Biochemist: The target is a DUF4031 domain-containing protein from Gammaproteobacteria.

Target sequence: MPVYVDNEEIPYRRMKICHMLADTEEELNAMADKIGVARRWHQFPGTVKSHYDICLTKRAHAVRLGAKEIDRHELVALIKSRREAIIQAANAADQCEVGTYPLEEL

Starting nanobody, numbered sequentially along the chain: QVQLVESGGGSVQAGGSLRLSCAASGSTSSIKAMAWFRQAPGKGREGVAVIDSDGDTNDAVKGRFTISQDNAKNTLYLQMNSLKPEDTAMYYCAASTDDRFLFPGLYDEQYNYWGQGTQVTVSS

Backbone model:
Amino acid sequence: MPVYVDNEEIPYRRMKICHMLADTEEELNAMADKIGVARRWHQFPGTVKSHYDICLTKRAHAVRLGAKEIDRHELVALIKSRREAIIQAANAADQCEVGTYPLEEL
Amino acid sequence: QVQLVESGGGSVQAGGSLRLSCAASGSTSSIKAMAWFRQAPGKGREGVAVIDSDGDTNDAVKGRFTISQDNAKNTLYLQMNSLKPEDTAMYYCAASTDDRFLFPGLYDEQYNYWGQGTQVTVSS
Repeated sequence: MPVYVDNEEIPYRRMKICHMLADTEEELNAMADKIGVARRWHQFPGTVKSHYDICLTKRAHAVRLGAKEIDRHELVALIKSRREAIIQAANAADQCEVGTYPLEEL
Repeated sequence: QVQLVESGGGSVQAGGSLRLSCAASGSTSSIKAMAWFRQAPGKGREGVAVIDSDGDTNDAVKGRFTISQDNAKNTLYLQMNSLKPEDTAMYYCAASTDDRFLFPGLYDEQYNYWGQGTQVTVSS
């Protein structure tokens, strides 16, 4: 299951939230649906930082459904790896001018 | 310490445009994200848009407002198009330097520096 939840405890109102990410936007949105988190909690959509802000109760639900728990260091590494992958894909697309590979859905 | 000063507010008719500016000074190298918030009379303060130190953006007013920065990241902008009377509010520039927040977003609790605000009034 390529869905991840971090261990942040960000204060918001009277609750604490963390970040939920996935390898693709499709997987991210599917897990949000499964745990009942609305699209308005989707932050930075379409970027390497695309994630949902979820409360700790929803975090526990995601973990029960197979989300991998990661720490801050792993999260930063994931974001950096995604940005590197976009750069590599863009460089490869320069070798194929017609019908260029679109840099979408990350 | 970071100091933030907004400008560009004013009165405009519905359908019009405004561009807000926010000048940042002081210890600006420690800023992780900058954002615009707004507060209408009798309502809570709500996030409008954020841009982080990597240049990634997040917004709440889809398709009408665009957050941006200059190359030196000293000035934050909010381009507001197709303005509606509902956009009438005091607009605040905010910055976060707090290492606890990896992705400062649209929650005012994540921002520890605030400007005095600039009023935007949209008449019908």

Structural biologist: All the structures and outcomes we discuss are computed, not measured.

Biochemist: Is the Q110F mutant worse at binding than the starting design?

Structural biologist: No, it is predicted to be about equivalent. In the binder's CDR3, Gln110 has no steady partner, whereas phenylalanine rests against the target's Ile10. But binder Asp54 loses its salt bridge to Arg83, and Leu102 comes off Arg72, which may offset the gain. The starting design stays.

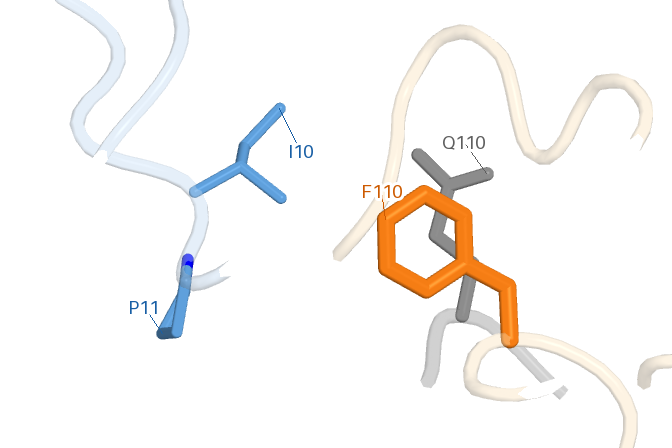
Q110F near target Ile10 and Pro11, with the old side chain gray, the new one orange and target residues blue. Only one of the repeated predictions is pictured each time, with dashes for its possible hydrogen bonds; a bond that most other predictions lack is treated as absent in the text.

Biochemist: Does D99T outperform the starting design?

Structural biologist: No, they perform alike in the predictions, so it is not kept. This CDR3 residue hydrogen-bonds to the target's Arg72 through its backbone, which threonine does just as aspartate does.

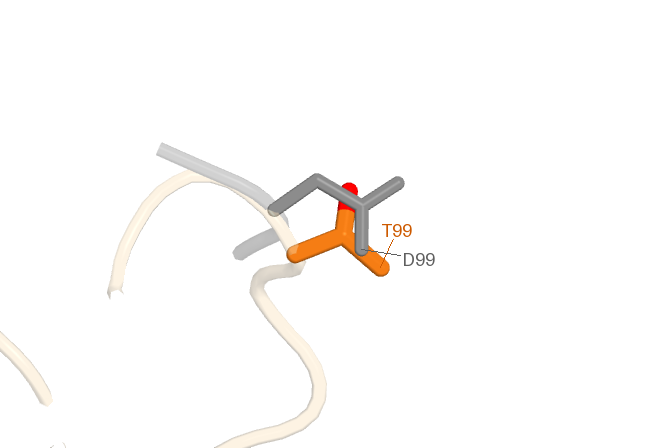
D99T, with no target residue close enough to be drawn.

Biochemist: Is R100W tolerated without loss of affinity?

Structural biologist: No, predicted affinity falls. Tryptophan preserves this CDR3 position's backbone hydrogen bond to target Arg72, but binder Leu102 loses its packing on Arg72, and Glu109 on Tyr12. The bulky ring may unsettle the loop.

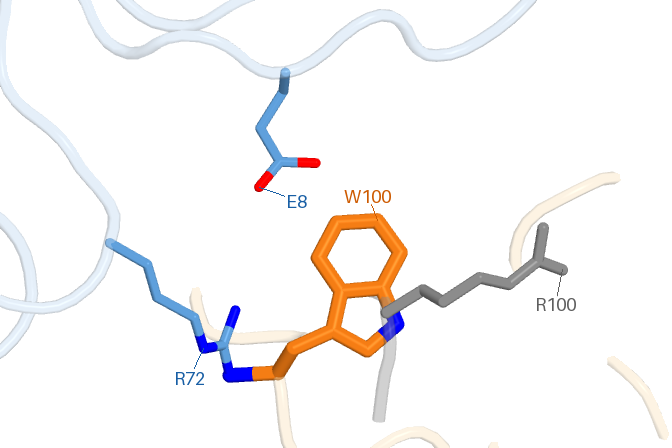
R100W near target Glu8 and Arg72, with the old binder laid onto the new pose.

Biochemist: What do you predict for target engagement with N58Y+Q110F?

Structural biologist: Probably stronger engagement, and this becomes the best design so far. In CDR2, Asn58 lies against the target's Gln43 and Phe44, hydrogen-bonding to Gln43 and the Phe44 backbone. Tyrosine trades those bonds for one to the His42 backbone and extends the packing to Pro45, a good partner for an aromatic ring. Phe110 covers target Ile10 and Tyr12, though binder Leu102 leaves Arg72. Since Q110F alone makes little difference, I infer that Tyr58 matters, by itself or together with Phe110.

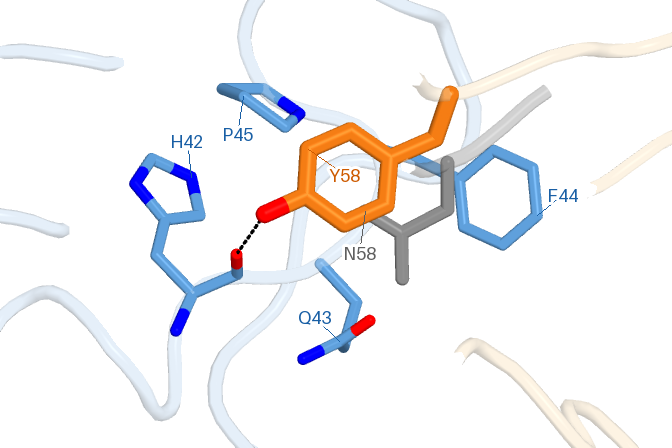
N58Y beside target His42, Gln43, Phe44 and Pro45.

Biochemist: On that background, does D99T bring about stronger binding?

Structural biologist: No, predicted binding roughly matches the best design so far. Asp99 now only grazes the target's Arg72, and threonine restores the backbone hydrogen bond without evident benefit. Asp99 stays.

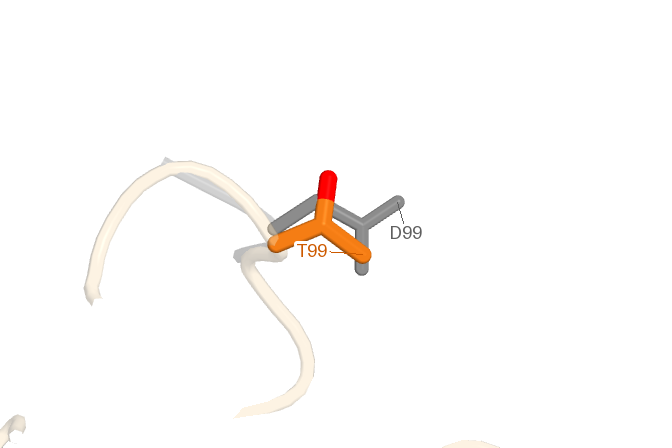
D99T on the new background, with no target residue near enough to show.

Biochemist: Is the G105N mutant worse at binding than the best design so far?

Structural biologist: Yes, it is predicted to be far worse. Glycine and asparagine at this CDR3 position both just brush target Gln43. The losses appear in CDR2, where Asp56 comes off the target's Phe44 and Tyr58 off Gln43. Perhaps the loop needs glycine's small size or backbone freedom.

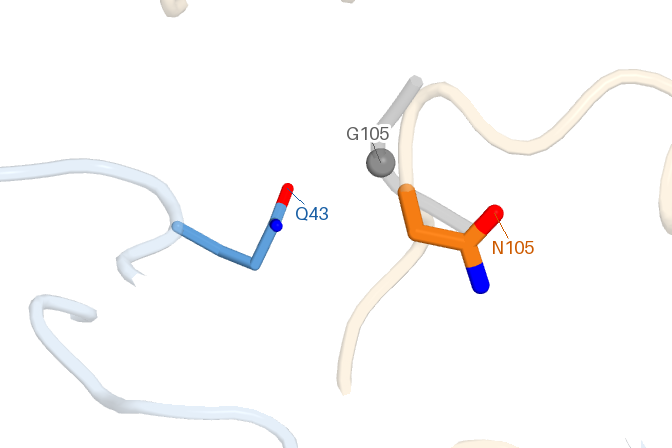
G105N beside target Gln43.

Biochemist: Does F110I outperform the best design so far?

Structural biologist: No, it underperforms in the model. Phenylalanine spans the target's Ile10 and Tyr12, while the shorter, branched isoleucine hardly reaches Ile10. Binder Phe101 picks up Glu8 and Glu9, and the Leu102 backbone bonds to Glu8, but Val50 leaves Phe44. Those new contacts apparently cannot replace the ring.

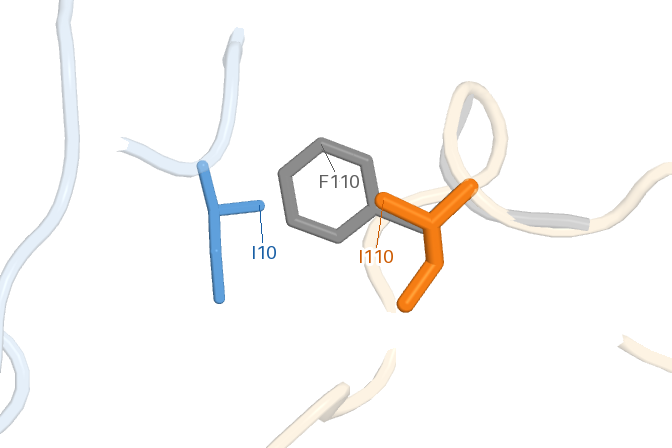
F110I near target Ile10, with the old binder laid onto the new pose.

Biochemist: Is D54W tolerated without loss of affinity?

Structural biologist: No, some affinity is expected to be lost. Asp54 in CDR2 both packs against the target's Lys49 and forms a salt bridge with it. Tryptophan keeps only the packing, and binder Tyr58 slips off Gln43. That lysine seems to favor an opposite charge over more hydrophobic surface.

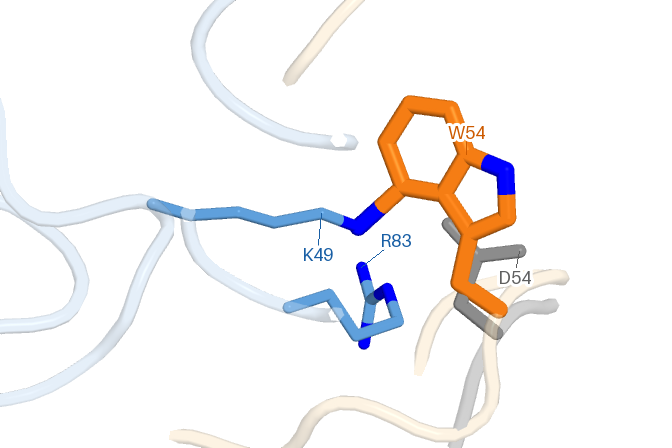
D54W near target Lys49 and Arg83.

Biochemist: How should L102Y+G105S affect target engagement?

Structural biologist: Probably weaker engagement. Leu102 in CDR3 rests on Leu75 in a target helix, and tyrosine adds Lys49, Val76 and Ile79. Ser105, however, has no steady contact, and binder Asp56 and Tyr58 lose their packing on Phe44 and Gln43, just as with G105N. That makes me suspect the serine, but neither edit is tested alone.

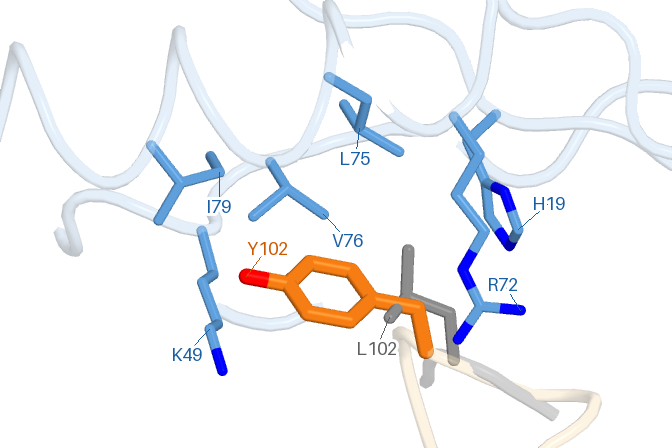
L102Y among target His19, Lys49, Arg72, Leu75, Val76 and Ile79.

Biochemist: Does Y107S bring about stronger binding?

Structural biologist: No, modelled binding weakens. Tyr107 in CDR3 nestles among the target's Tyr12, Trp41, Gln43 and Asp53, and hydrogen-bonds to Asp53. Serine merely skims Tyr12. Elsewhere, binder Leu102 meets Arg72, Glu109 meets Arg13 and the Leu106 backbone bonds to Gln43, while Tyr58 loses its packing on Gln43 and Phe110 on Ile10. Serine is presumably too short to fill the site.

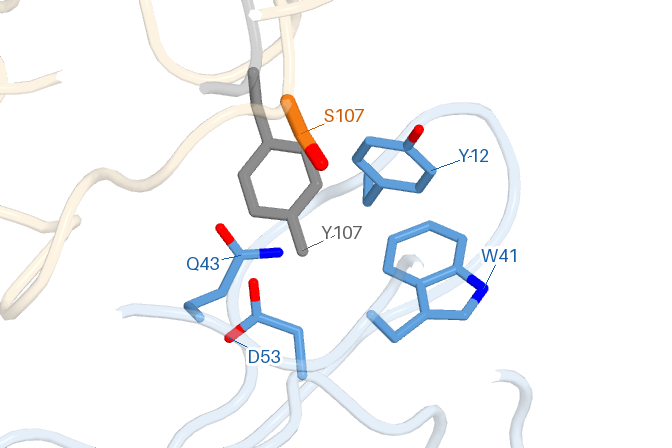
Y107S with target Tyr12, Trp41, Gln43 and Asp53.

Biochemist: Is the Y107T mutant worse at binding than the best design so far?

Structural biologist: Yes, it is predicted to be worse. Threonine keeps the packing on target Tyr12 and hydrogen-bonds to Gln43, as does the binder's Leu106 backbone. But Trp41 and Asp53 are out of reach, and binder Asp56 and Tyr58 come away from Phe44 and Gln43. Both small substitutes suggest that the hydroxyl needs an aromatic ring to carry it into place.

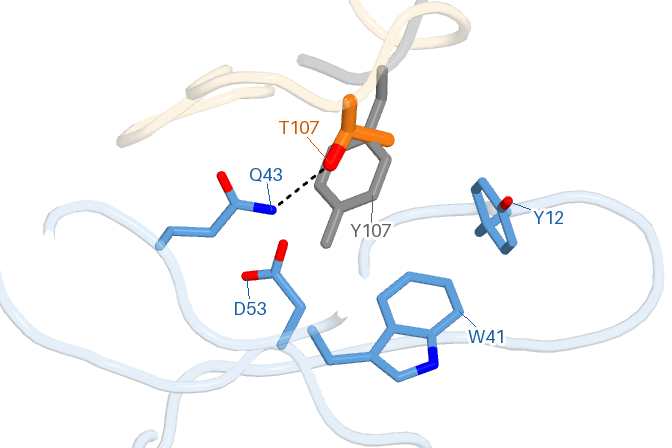
Y107T with target Tyr12, Trp41, Gln43 and Asp53.

Biochemist: Does G105I+F110I outperform the best design so far?

Structural biologist: No, it is computed to underperform by a wide margin. Neither isoleucine makes steady contact, so the light touch on target Gln43 and the packing on Ile10 and Tyr12 disappear, although binder Tyr107 gains Ile17. F110I alone costs less, suggesting that replacing the glycine adds to the damage.

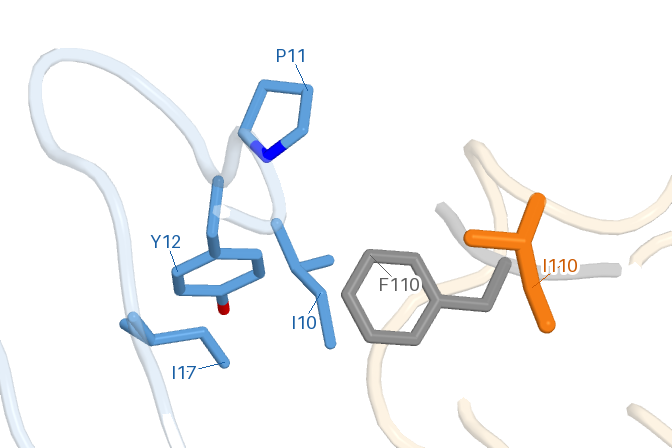
F110I near target Ile10, Pro11, Tyr12 and Ile17.

Biochemist: Is R100Y tolerated without loss of affinity?

Structural biologist: No, predicted affinity drops sharply. Tyrosine settles against the target's Ile10 and Pro11, and the backbone hydrogen bond to Arg72 goes. That bond cannot be the whole story, because tryptophan keeps it and still does worse than arginine. An aromatic ring here may distort how CDR3 sits.

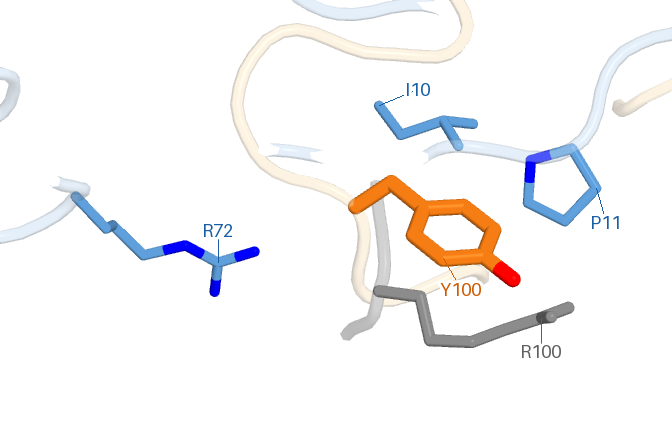
R100Y with target Ile10, Pro11 and Arg72.

Biochemist: What is the likely consequence of D99Y+G105N for target engagement?

Structural biologist: Probably much weaker engagement. Tyr99, like aspartate, only grazes target Arg72. Asn105 brushes Phe44 instead of Gln43, and binder Pro104 moves against Phe44, while Asp56 and Tyr58 again lose their packing on Phe44 and Gln43. G105N alone also causes a large drop, so this says little about Tyr99.

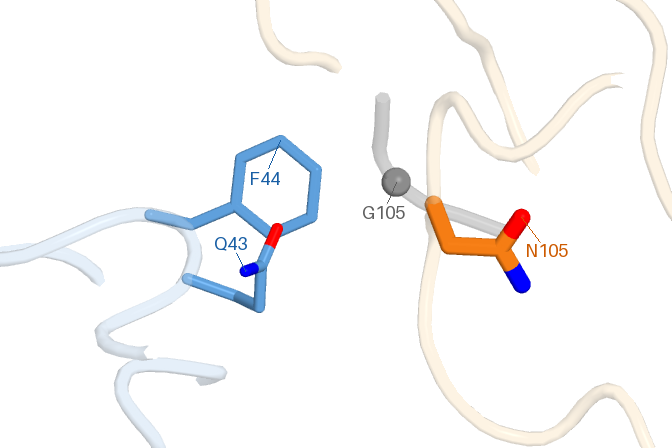
G105N beside target Gln43 and Phe44.

Biochemist: Does F101Y bring about stronger binding?

Structural biologist: Yes, stronger binding is predicted, and it joins the best design so far. Either ring at this CDR3 position lies against the target's Ile10. The added hydroxyl might suit a partly exposed spot, but the contacts do not explain the gain.

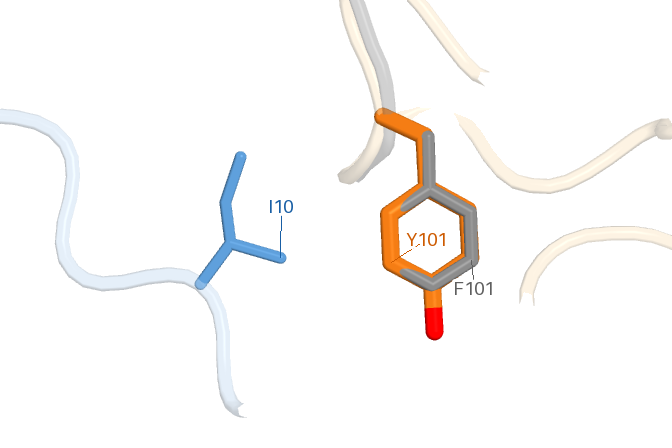
F101Y beside target Ile10.

Biochemist: Is the F110L mutant worse at binding than that design?

Structural biologist: Yes, far worse in the predictions. Leucine holds on to target Ile10 but loses Tyr12. The drop comes despite binder Leu102 reaching Val76, Tyr107 reaching Ile17 and Glu109 bonding to the Arg13 backbone. Taken with F110I, this suggests that hydrophobicity is not enough, and that phenylalanine's broad, flat ring matters.

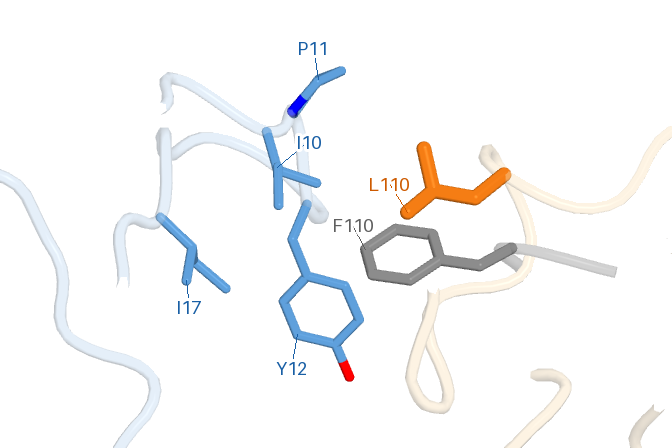
F110L near target Ile10, Pro11, Tyr12 and Ile17.

Biochemist: Does T57A outperform the best design so far?

Structural biologist: Yes, it is predicted to, and it is kept. Threonine and alanine at this CDR2 position both make only glancing contact with the target's Phe44 and Thr47. Next door, binder Tyr58 gains a hydrogen bond to Gln43, while Val50 leaves Phe44. The smaller side chain may let Tyr58 settle more favorably.

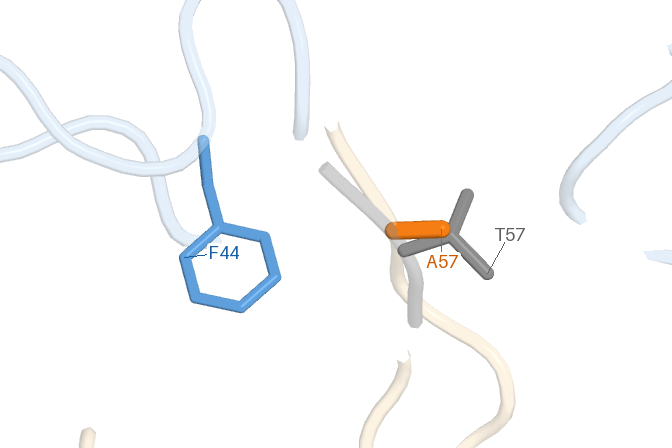
T57A beside target Phe44.

Biochemist: Which design comes out best overall?

Structural biologist: The one carrying T57A+N58Y+F101Y+Q110F. It is predicted to bind far better than the starting nanobody, and its interface is modelled with confidence.

Final sequence: QVQLVESGGGSVQAGGSLRLSCAASGSTSSIKAMAWFRQAPGKGREGVAVIDSDGDAYDAVKGRFTISQDNAKNTLYLQMNSLKPEDTAMYYCAASTDDRYLFPGLYDEFYNYWGQGTQVTVSS

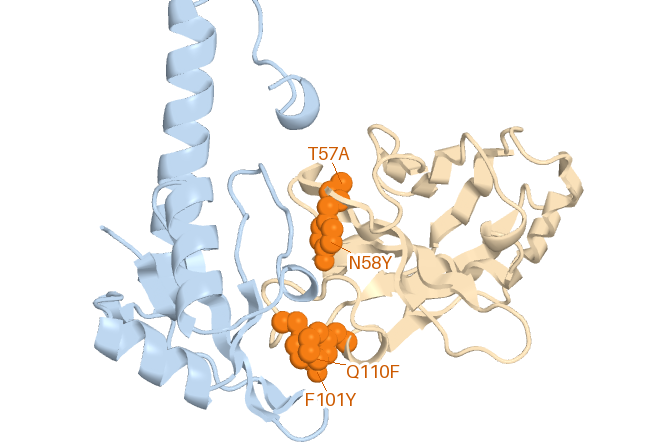
The final complex, with the target pale blue, the binder pale orange and side chains that differ from the start as orange spheres.

Biochemist: So what does this target want from a binder?

Structural biologist: The predictions favor acidic residues and well-placed aromatic rings. In CDR2, Asp52, Asp54 and Asp56 pair with the target's Lys49, and Asp56 also with Arg83. Tyr58 covers target Gln43, Phe44 and Pro45, and alanine is preferred to threonine at binder position 57.

In CDR3, the predictions favor Tyr101 against target Ile10, Phe110 across Ile10 and Tyr12, and Tyr107 packed on Tyr12 and Trp41 while bonding to Asp53. Binder Phe103 sits among His19, Lys49, His51, Leu75 and Ile79, and Glu109 pairs with Arg13, though neither is tested by an edit. Binder position 99 accepts aspartate or threonine.

They disfavor swapping the binder's Asp54 for tryptophan, putting an aromatic in place of Arg100, shrinking Tyr107, or making Phe110 aliphatic. Gly105 looks best left alone: it scarcely meets the target, yet every mutant that replaces it is predicted to bind less well.